Researcher: Which surface of the target does this nanobody cover? The target is an HTH crp-type domain-containing protein from Lactobacillaceae.

Target sequence: MHSALQQIGLFLLYCAHEHIPITREKITYEVDTSYRNINRVLKKLADINVIQINRSIIKITDFQTLQQIVETED

Starting nanobody: QWQLVESGGGLVQAGGSLRLSCTASGFTVSRYIMGWYRQTAGNEREWVAFINLNGFINYADSVKGRFTISRDNAKNTVYLQMNSLKPEDTAVYYCATGVAHLSDDSSWGQGTPVTVSS

Predicted starting complex, target first:
Amino acid sequence: MHSALQQIGLFLLYCAHEHIPITREKITYEVDTSYRNINRVLKKLADINVIQINRSIIKITDFQTLQQIVETED
Amino acid sequence: QWQLVESGGGLVQAGGSLRLSCTASGFTVSRYIMGWYRQTAGNEREWVAFINLNGFINYADSVKGRFTISRDNAKNTVYLQMNSLKPEDTAVYYCATGVAHLSDDSSWGQGTPVTVSS
Repeated sequence: MHSALQQIGLFLLYCAHEHIPITREKITYEVDTSYRNINRVLKKLADINVIQINRSIIKITDFQTLQQIVETED
Repeated sequence: QWQLVESGGGLVQAGGSLRLSCTASGFTVSRYIMGWYRQTAGNEREWVAFINLNGFINYADSVKGRFTISRDNAKNTVYLQMNSLKPEDTAVYYCATGVAHLSDDSSWGQGTPVTVSS
């Protein structure tokens, strides 16, 4: 069982590993969770400077911490 | 049982400094991302800083250059050194493991109140 945070975080890490540009639209299409959950998780990750969001484009700014978040999930 | 206890808050004049402490019992702080958060009445908790498992540190833009997070593994304690304090820094300060505001099942302690007077 994967939380919305885990599902989204794993997808972001997958995109980064495969050199796939990350958009909000792509997350919405590929991750099986609600649009509200996607936006909530993305905002919270951006709030702590693990990602940056510019319009619909998402950039991971702290890969190590994102990996730790997904692996240890509180 | 896991416990985090915040201390060191108080009343200070603008431009002053305070050091907050967060002591853990029941777990080892170096095995978790440790963070500081703050909250004013009627608002959501706001992230302030974290230190990750490898010692990498990040800060909210509003405190960068003024606040310093550190970890003392021997004392199982995380600190927040707050310098050049502003009235806008007035809040109740909390420490937590992980990114607690991302999780619905994280518990929060009582926090330590900080008041910065002009």

Modeller: A largely helical patch, where target Leu5, Ile48 and Ile69 offer hydrophobic surface alongside Lys44 and the polar Gln64, Thr65 and Gln68. The target chain then ends in an acidic tail, Glu73 and Asp74. Numbering runs sequentially along each chain, without an antibody scheme, and substitutions are always in the binder. All structures and binding effects here are computed estimates, not measurements.

Researcher: Taking the starting design as the baseline, which way does p.Asn52Asp move binding?

Modeller: Sharply downward, in the prediction. Binder Asn52, in CDR2, hydrogen-bonds to target Gln64 and Thr65 and rests against Gln68. With aspartate, no reliable complex emerges. The shape is similar, so the likely trouble is adding a charge while losing a hydrogen-bond donor.

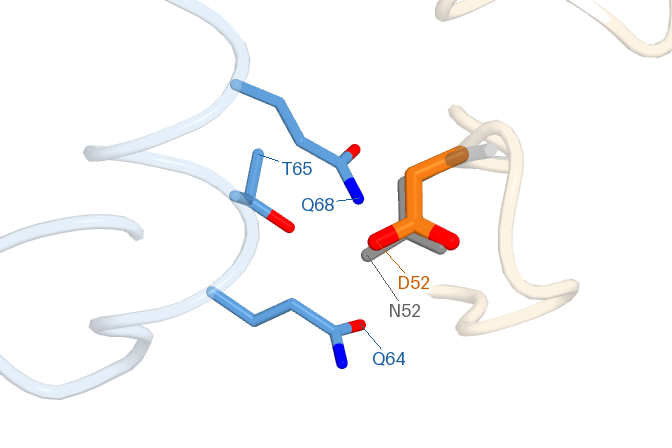
p.Asn52Asp laid onto the baseline pose, with the old side chain gray, the new one orange, and target Gln64, Thr65 and Gln68 blue. The close-ups each come from a single predicted structure, whose polar contacts are dashed; the text follows the consensus of the predictions, so the two can differ.

Researcher: Does p.Ile33Trp weaken or strengthen the association?

Modeller: It is predicted to weaken it greatly. Binder Ile33, in CDR1, sits against target Gln68 and Ile69, whereas the tryptophan candidate cannot be placed with confidence. The double ring is probably too bulky to lie against this helix.

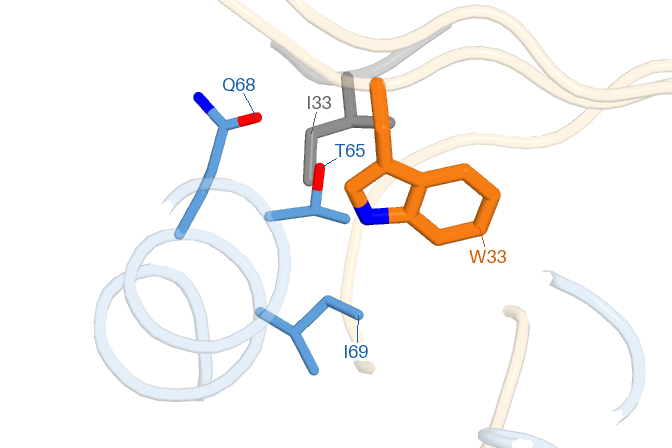
p.Ile33Trp beside target Thr65, Gln68 and Ile69.

Researcher: What is the net effect of p.Phe50Val?

Modeller: A large loss in predicted binding. The ring of binder Phe50, in CDR2, covers target Ile48 and Thr65, and with valine the binding arrangement becomes uncertain. Valine is still hydrophobic, but presumably too short to span that surface.

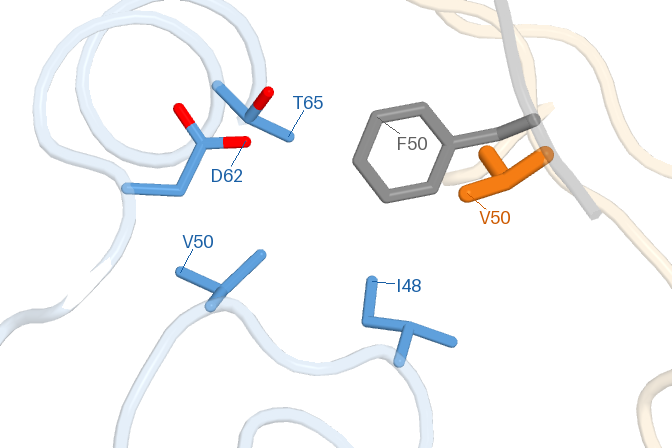
p.Phe50Val with target Ile48, Val50, Asp62 and Thr65.

Researcher: Briefly, what does p.Phe56Met do to binding?

Modeller: No real effect is predicted, so the baseline stays. Phenylalanine and methionine both just graze target Gln64, which suggests this CDR2 position has little packing to lose.

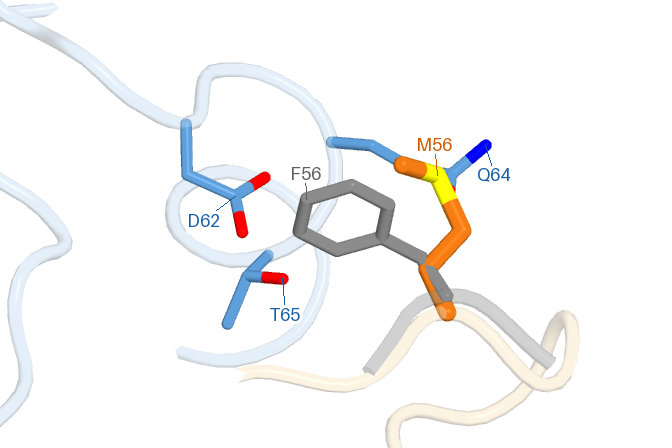
p.Phe56Met near target Asp62, Gln64 and Thr65.

Researcher: Is p.Asn52Tyr a stronger or weaker binder than the baseline?

Modeller: A far weaker one, as modelled. Asparagine's hydrogen bonds to target Gln64 and Thr65 give way to a complex with no dependable arrangement. A large aromatic ring probably cannot fit where the small amide sits.

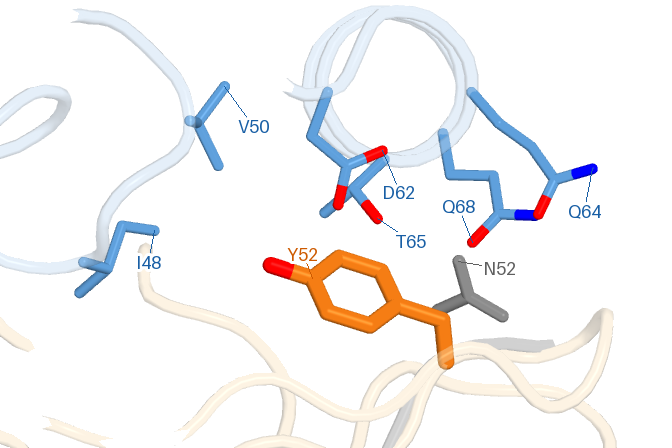
p.Asn52Tyr laid onto the baseline pose, near target Gln64, Thr65 and Gln68.

Researcher: What would p.Val99Tyr do to the binder's grip?

Modeller: Its predicted grip stays about the same. Binder Val99, in CDR3, only brushes target Ile69, while tyrosine lies against target Leu5 and Glu73. The added contact brings no evident benefit, and valine stays.

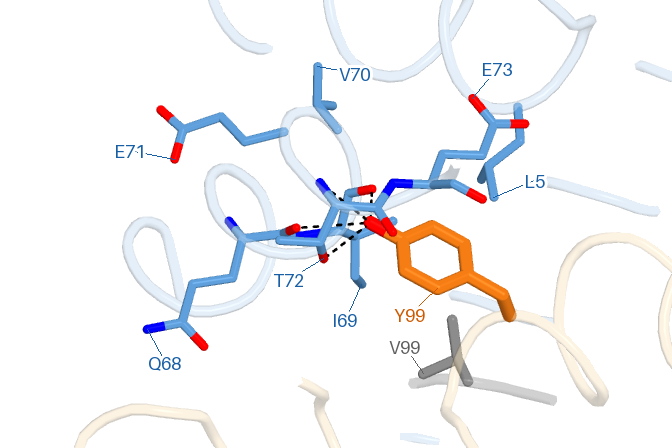
p.Val99Tyr with target Leu5, Ile69 and Glu73 among the residues drawn.

Researcher: In which direction does p.Gly98Arg take binding?

Modeller: Predicted binding deteriorates severely. Binder Gly98, in CDR3, makes no consistent target contact, and the arginine candidate finds no convincing placement. A long, charged side chain may be hard to accommodate near hydrophobic target Ile48 and Ile69.

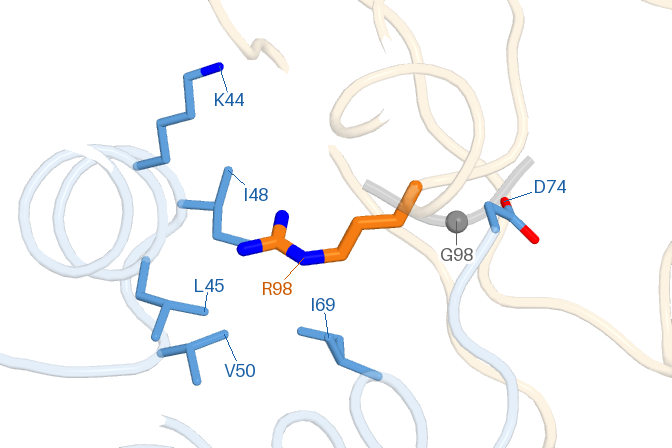
p.Gly98Arg laid onto the baseline pose, near target Lys44, Ile48 and Ile69.

Researcher: Does p.His101Ala strengthen or weaken the association?

Modeller: It strengthens it in the prediction, and this candidate becomes the baseline. Binder His101, in CDR3, leans on target Lys44 and hydrogen-bonds to it through the backbone. Alanine hardly reaches that lysine, but binder Asp104 now meets target Arg40. Removing the ring may let the loop settle better, at the price of a local contact.

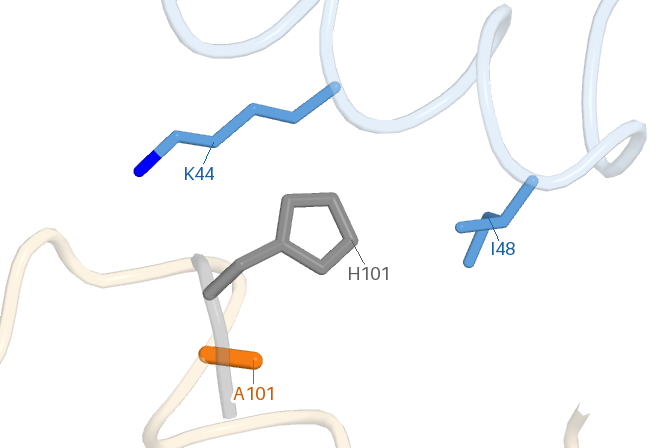
p.His101Ala beside target Lys44 and Ile48.

Researcher: What is the net effect of adding p.Tyr32Lys?

Modeller: A gain in predicted binding, and it is carried forward. Binder Tyr32, in CDR1, rests on target Thr72, whereas lysine hydrogen-bonds to the backbone of target Glu73. A flexible, positively charged donor plausibly suits the acidic tail.

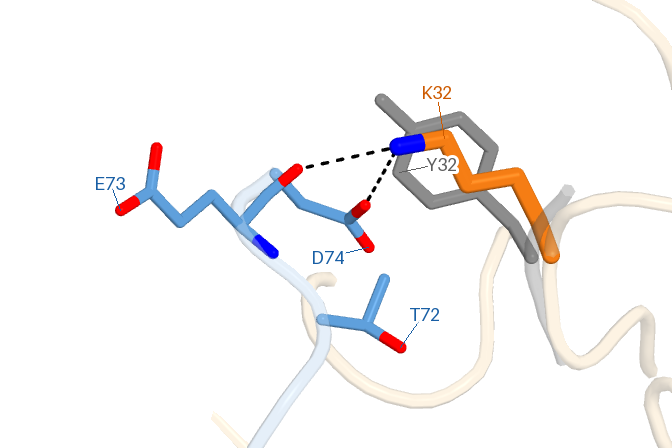
p.Tyr32Lys with target Thr72, Glu73 and Asp74.

Researcher: Briefly, p.Asn52Tyr on this new baseline?

Modeller: It badly impairs predicted binding again. Asparagine still bonds to target Gln64 and Thr65, and tyrosine still yields no trustworthy complex. The substitutions in the other loops apparently do nothing to make room here.

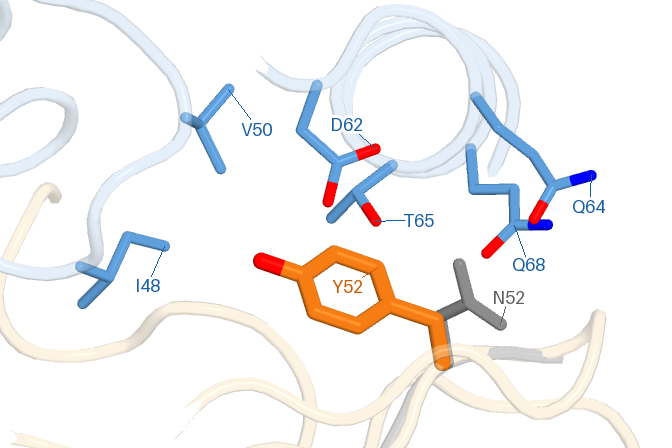
p.Asn52Tyr laid onto the updated baseline pose, near target Gln64, Thr65 and Gln68.

Researcher: Which describes p.Gly98Ile, a stronger binder or a weaker one?

Modeller: A far stronger one by prediction, and it becomes the baseline. Where glycine has no steady partner, isoleucine lightly touches target Ile48 and Ile69. The backbone of binder Ala100 gains a hydrogen bond to target Asp74, while binder Leu102 loses contact with target Leu45. These small shifts do not fully explain so large a gain. The branched side chain may stiffen CDR3 while suiting hydrophobic surroundings that arginine does not.

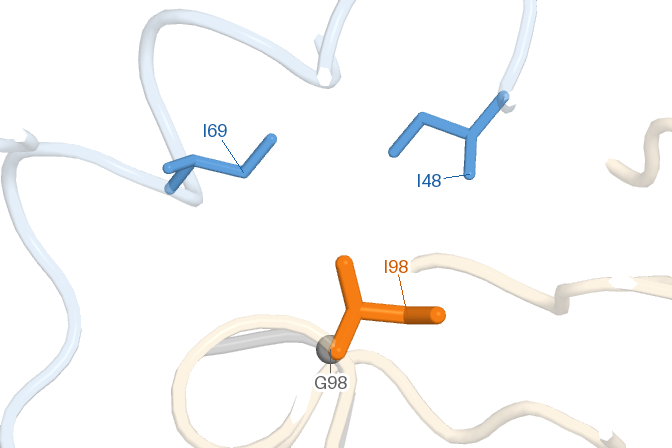
p.Gly98Ile beside target Ile48 and Ile69.

Researcher: Would p.Asn54Glu alter the grip?

Modeller: The expected grip is much the same, and the baseline holds. Binder Asn54, in CDR2, hydrogen-bonds to target Gln64 and Gln68. Glutamate keeps only the packing against Gln64, so those bonds appear dispensable.

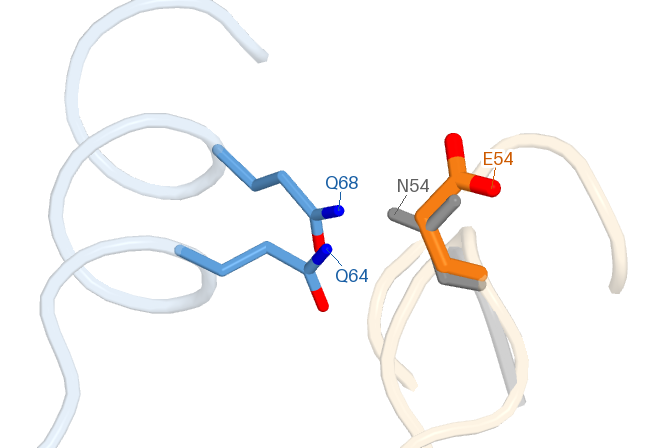
p.Asn54Glu with target Gln64 and Gln68.

Researcher: Which way does binding go with p.Asn52Gln?

Modeller: Steeply downward, as computed. Glutamine keeps the hydrogen bond to target Thr65 but bonds to Gln68 in place of Gln64. Binder Phe50 loses contact with target Val50, and binder Asn54 loses its packing on target Gln64 and its bond to Gln68. New CDR3 contacts with target Leu5, Lys44 and Leu45 do not compensate. One extra methylene seems enough to shift how CDR2 sits.

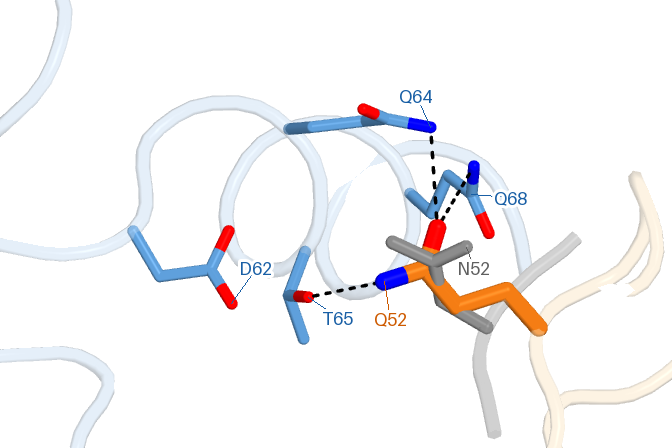
p.Asn52Gln among target Asp62, Gln64, Thr65 and Gln68.

Researcher: Does p.Leu102Trp weaken or strengthen the association?

Modeller: It weakens the modelled association. Binder Leu102, in CDR3, nestles against target Leu5, Lys44, Ile48 and Ile69, and tryptophan adds Leu45. However, hydrogen bonds disappear between binder Lys32 and target Glu73, and from binder Thr97 and Ala100 to target Asp74. The larger ring may gain its contact by displacing the binder from the tail.

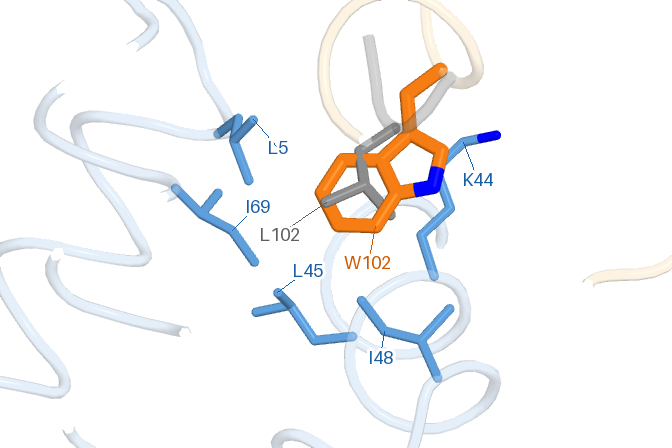
p.Leu102Trp with target Leu5, Lys44, Leu45, Ile48 and Ile69.

Researcher: What is the net effect of p.Lys32Arg?

Modeller: Essentially none is predicted, so lysine stays. In this baseline, binder Lys32 both bonds to the backbone of target Glu73 and forms a salt bridge with Asp74. Arginine keeps only the bridge, while binder Val99 gains contact with target Thr72 and binder Ala101 a backbone bond to target Lys44. Positive charge may be what matters most here.

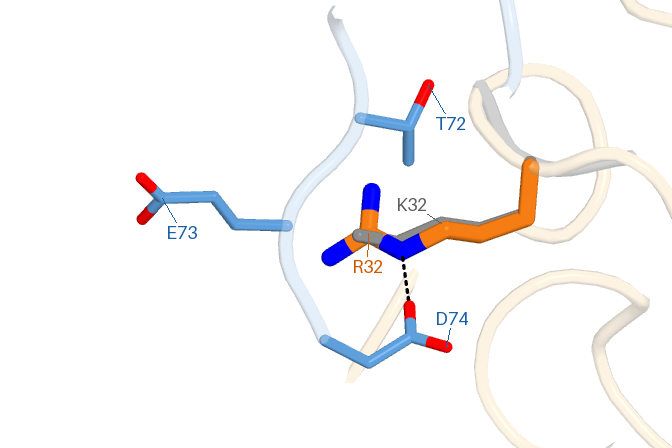
p.Lys32Arg beside target Thr72, Glu73 and Asp74.

Researcher: In short, p.Ile33Leu and binding?

Modeller: No appreciable change is computed, and isoleucine remains. Leucine keeps the contact with target Gln68 and exchanges Ile69 for Thr72. Given the tryptophan result, size seems more important here than branching.

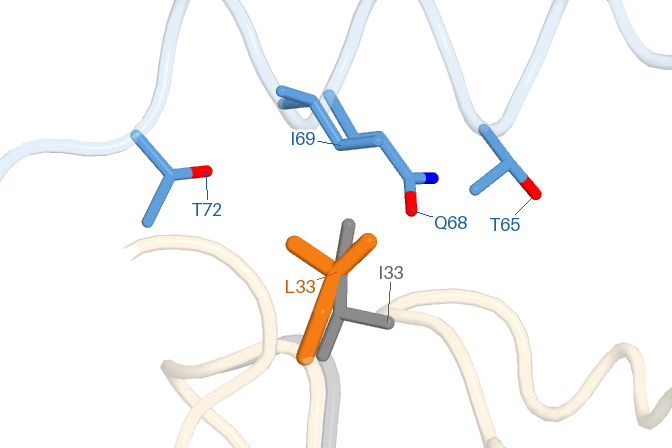
p.Ile33Leu with target Thr65, Gln68, Ile69 and Thr72.

Researcher: Is p.Asn54Asp stronger or weaker than the baseline?

Modeller: Neither; it is predicted to bind about equally and is not kept. Aspartate preserves the hydrogen bonds to target Gln64 and Gln68, although binder Asn52 loses its own bond to Gln64. That bond alone is therefore unlikely to explain why binder position 52 is so sensitive.

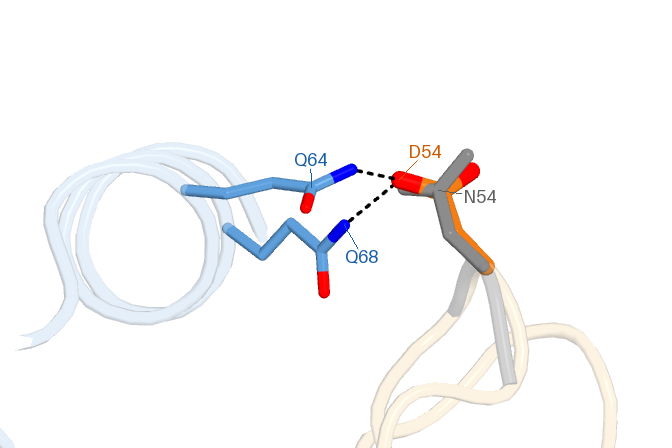
p.Asn54Asp beside target Gln64 and Gln68.

Researcher: How would the grip respond to p.Asn58Ser?

Modeller: It stays about the same in the prediction, leaving the baseline unchanged. Binder Asn58, in CDR2, skims target Asn49, and serine skims both Ile48 and Asn49. Neither side chain appears to contribute much.

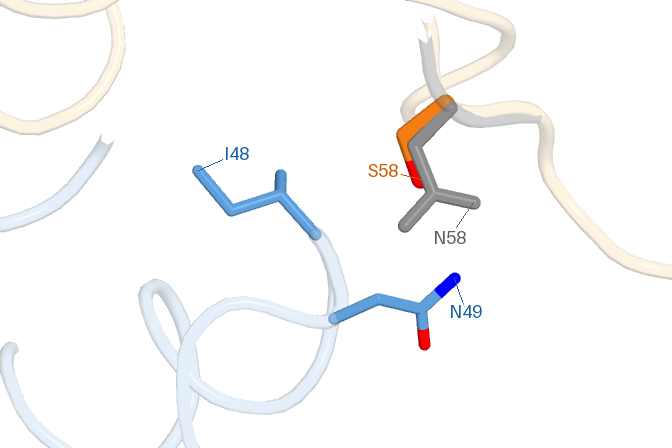
p.Asn58Ser near target Ile48 and Asn49.

Researcher: Does p.Phe56Lys move binding in either direction?

Modeller: No clear shift is predicted, and it is not adopted. Binder Phe56 now rests against target Gln64, while lysine lies against target Asp62 and forms a salt bridge with it. That pairing may merely offset the lost packing and the cost of drawing charges out of water.

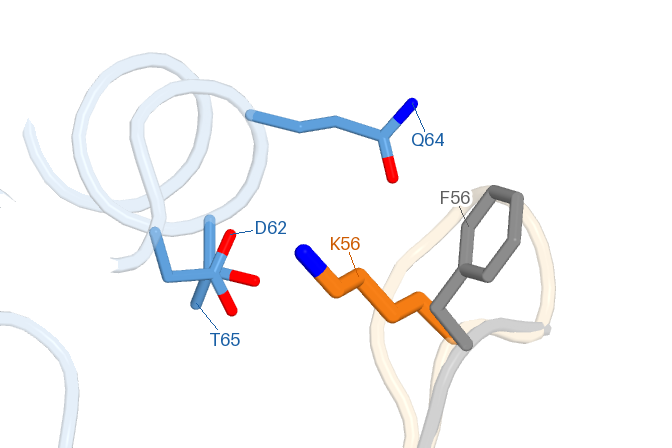
p.Phe56Lys with target Asp62, Gln64 and Thr65.

Researcher: Which candidate is best overall?

Modeller: The one carrying p.Tyr32Lys + p.Gly98Ile + p.His101Ala. It is predicted to bind far better than the start, with a confidently modelled interface.

Its sequence: QWQLVESGGGLVQAGGSLRLSCTASGFTVSRKIMGWYRQTAGNEREWVAFINLNGFINYADSVKGRFTISRDNAKNTVYLQMNSLKPEDTAVYYCATIVAALSDDSSWGQGTPVTVSS

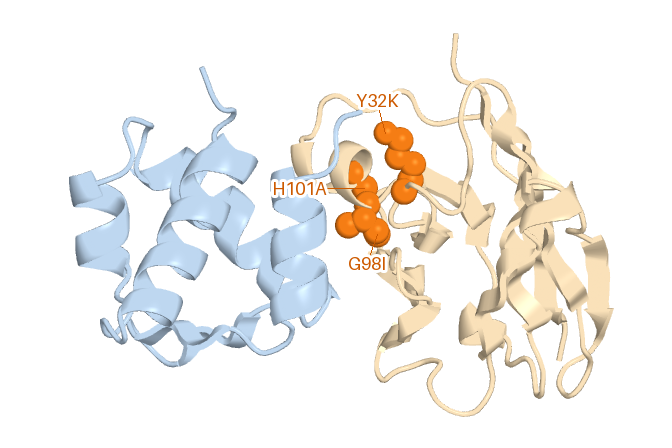
The whole final complex, with the target pale blue, the binder pale orange, and side chains that differ from the start as orange spheres.

Researcher: What does this target want from a binder?

Modeller: Against its helices, the predictions favor a close fit: an aromatic ring at binder position 50 over target Ile48, Val50 and Thr65, a medium aliphatic side chain at binder 33, and asparagine at binder 52, bonding to target Gln64 and Thr65. Binder Trp47 and Leu53 add contacts, though no candidate tests them.

In CDR3 they favor isoleucine at 98, a small residue at 101 and leucine at 102, with binder Asp104 pairing with target Arg40 and Lys44. At the acidic tail, they favor a positive charge at binder 32, with binder Thr97 and Ala100 hydrogen-bonding to target Asp74.

Binder positions 54, 56, 58 and 99 tolerate the alternatives considered without benefiting. The predictions argue against adding charge or length at binder 52, shrinking 50 to valine, and placing arginine at 98 or tryptophan at 33 or 102, where extra bulk seems to cost more than any added contact returns.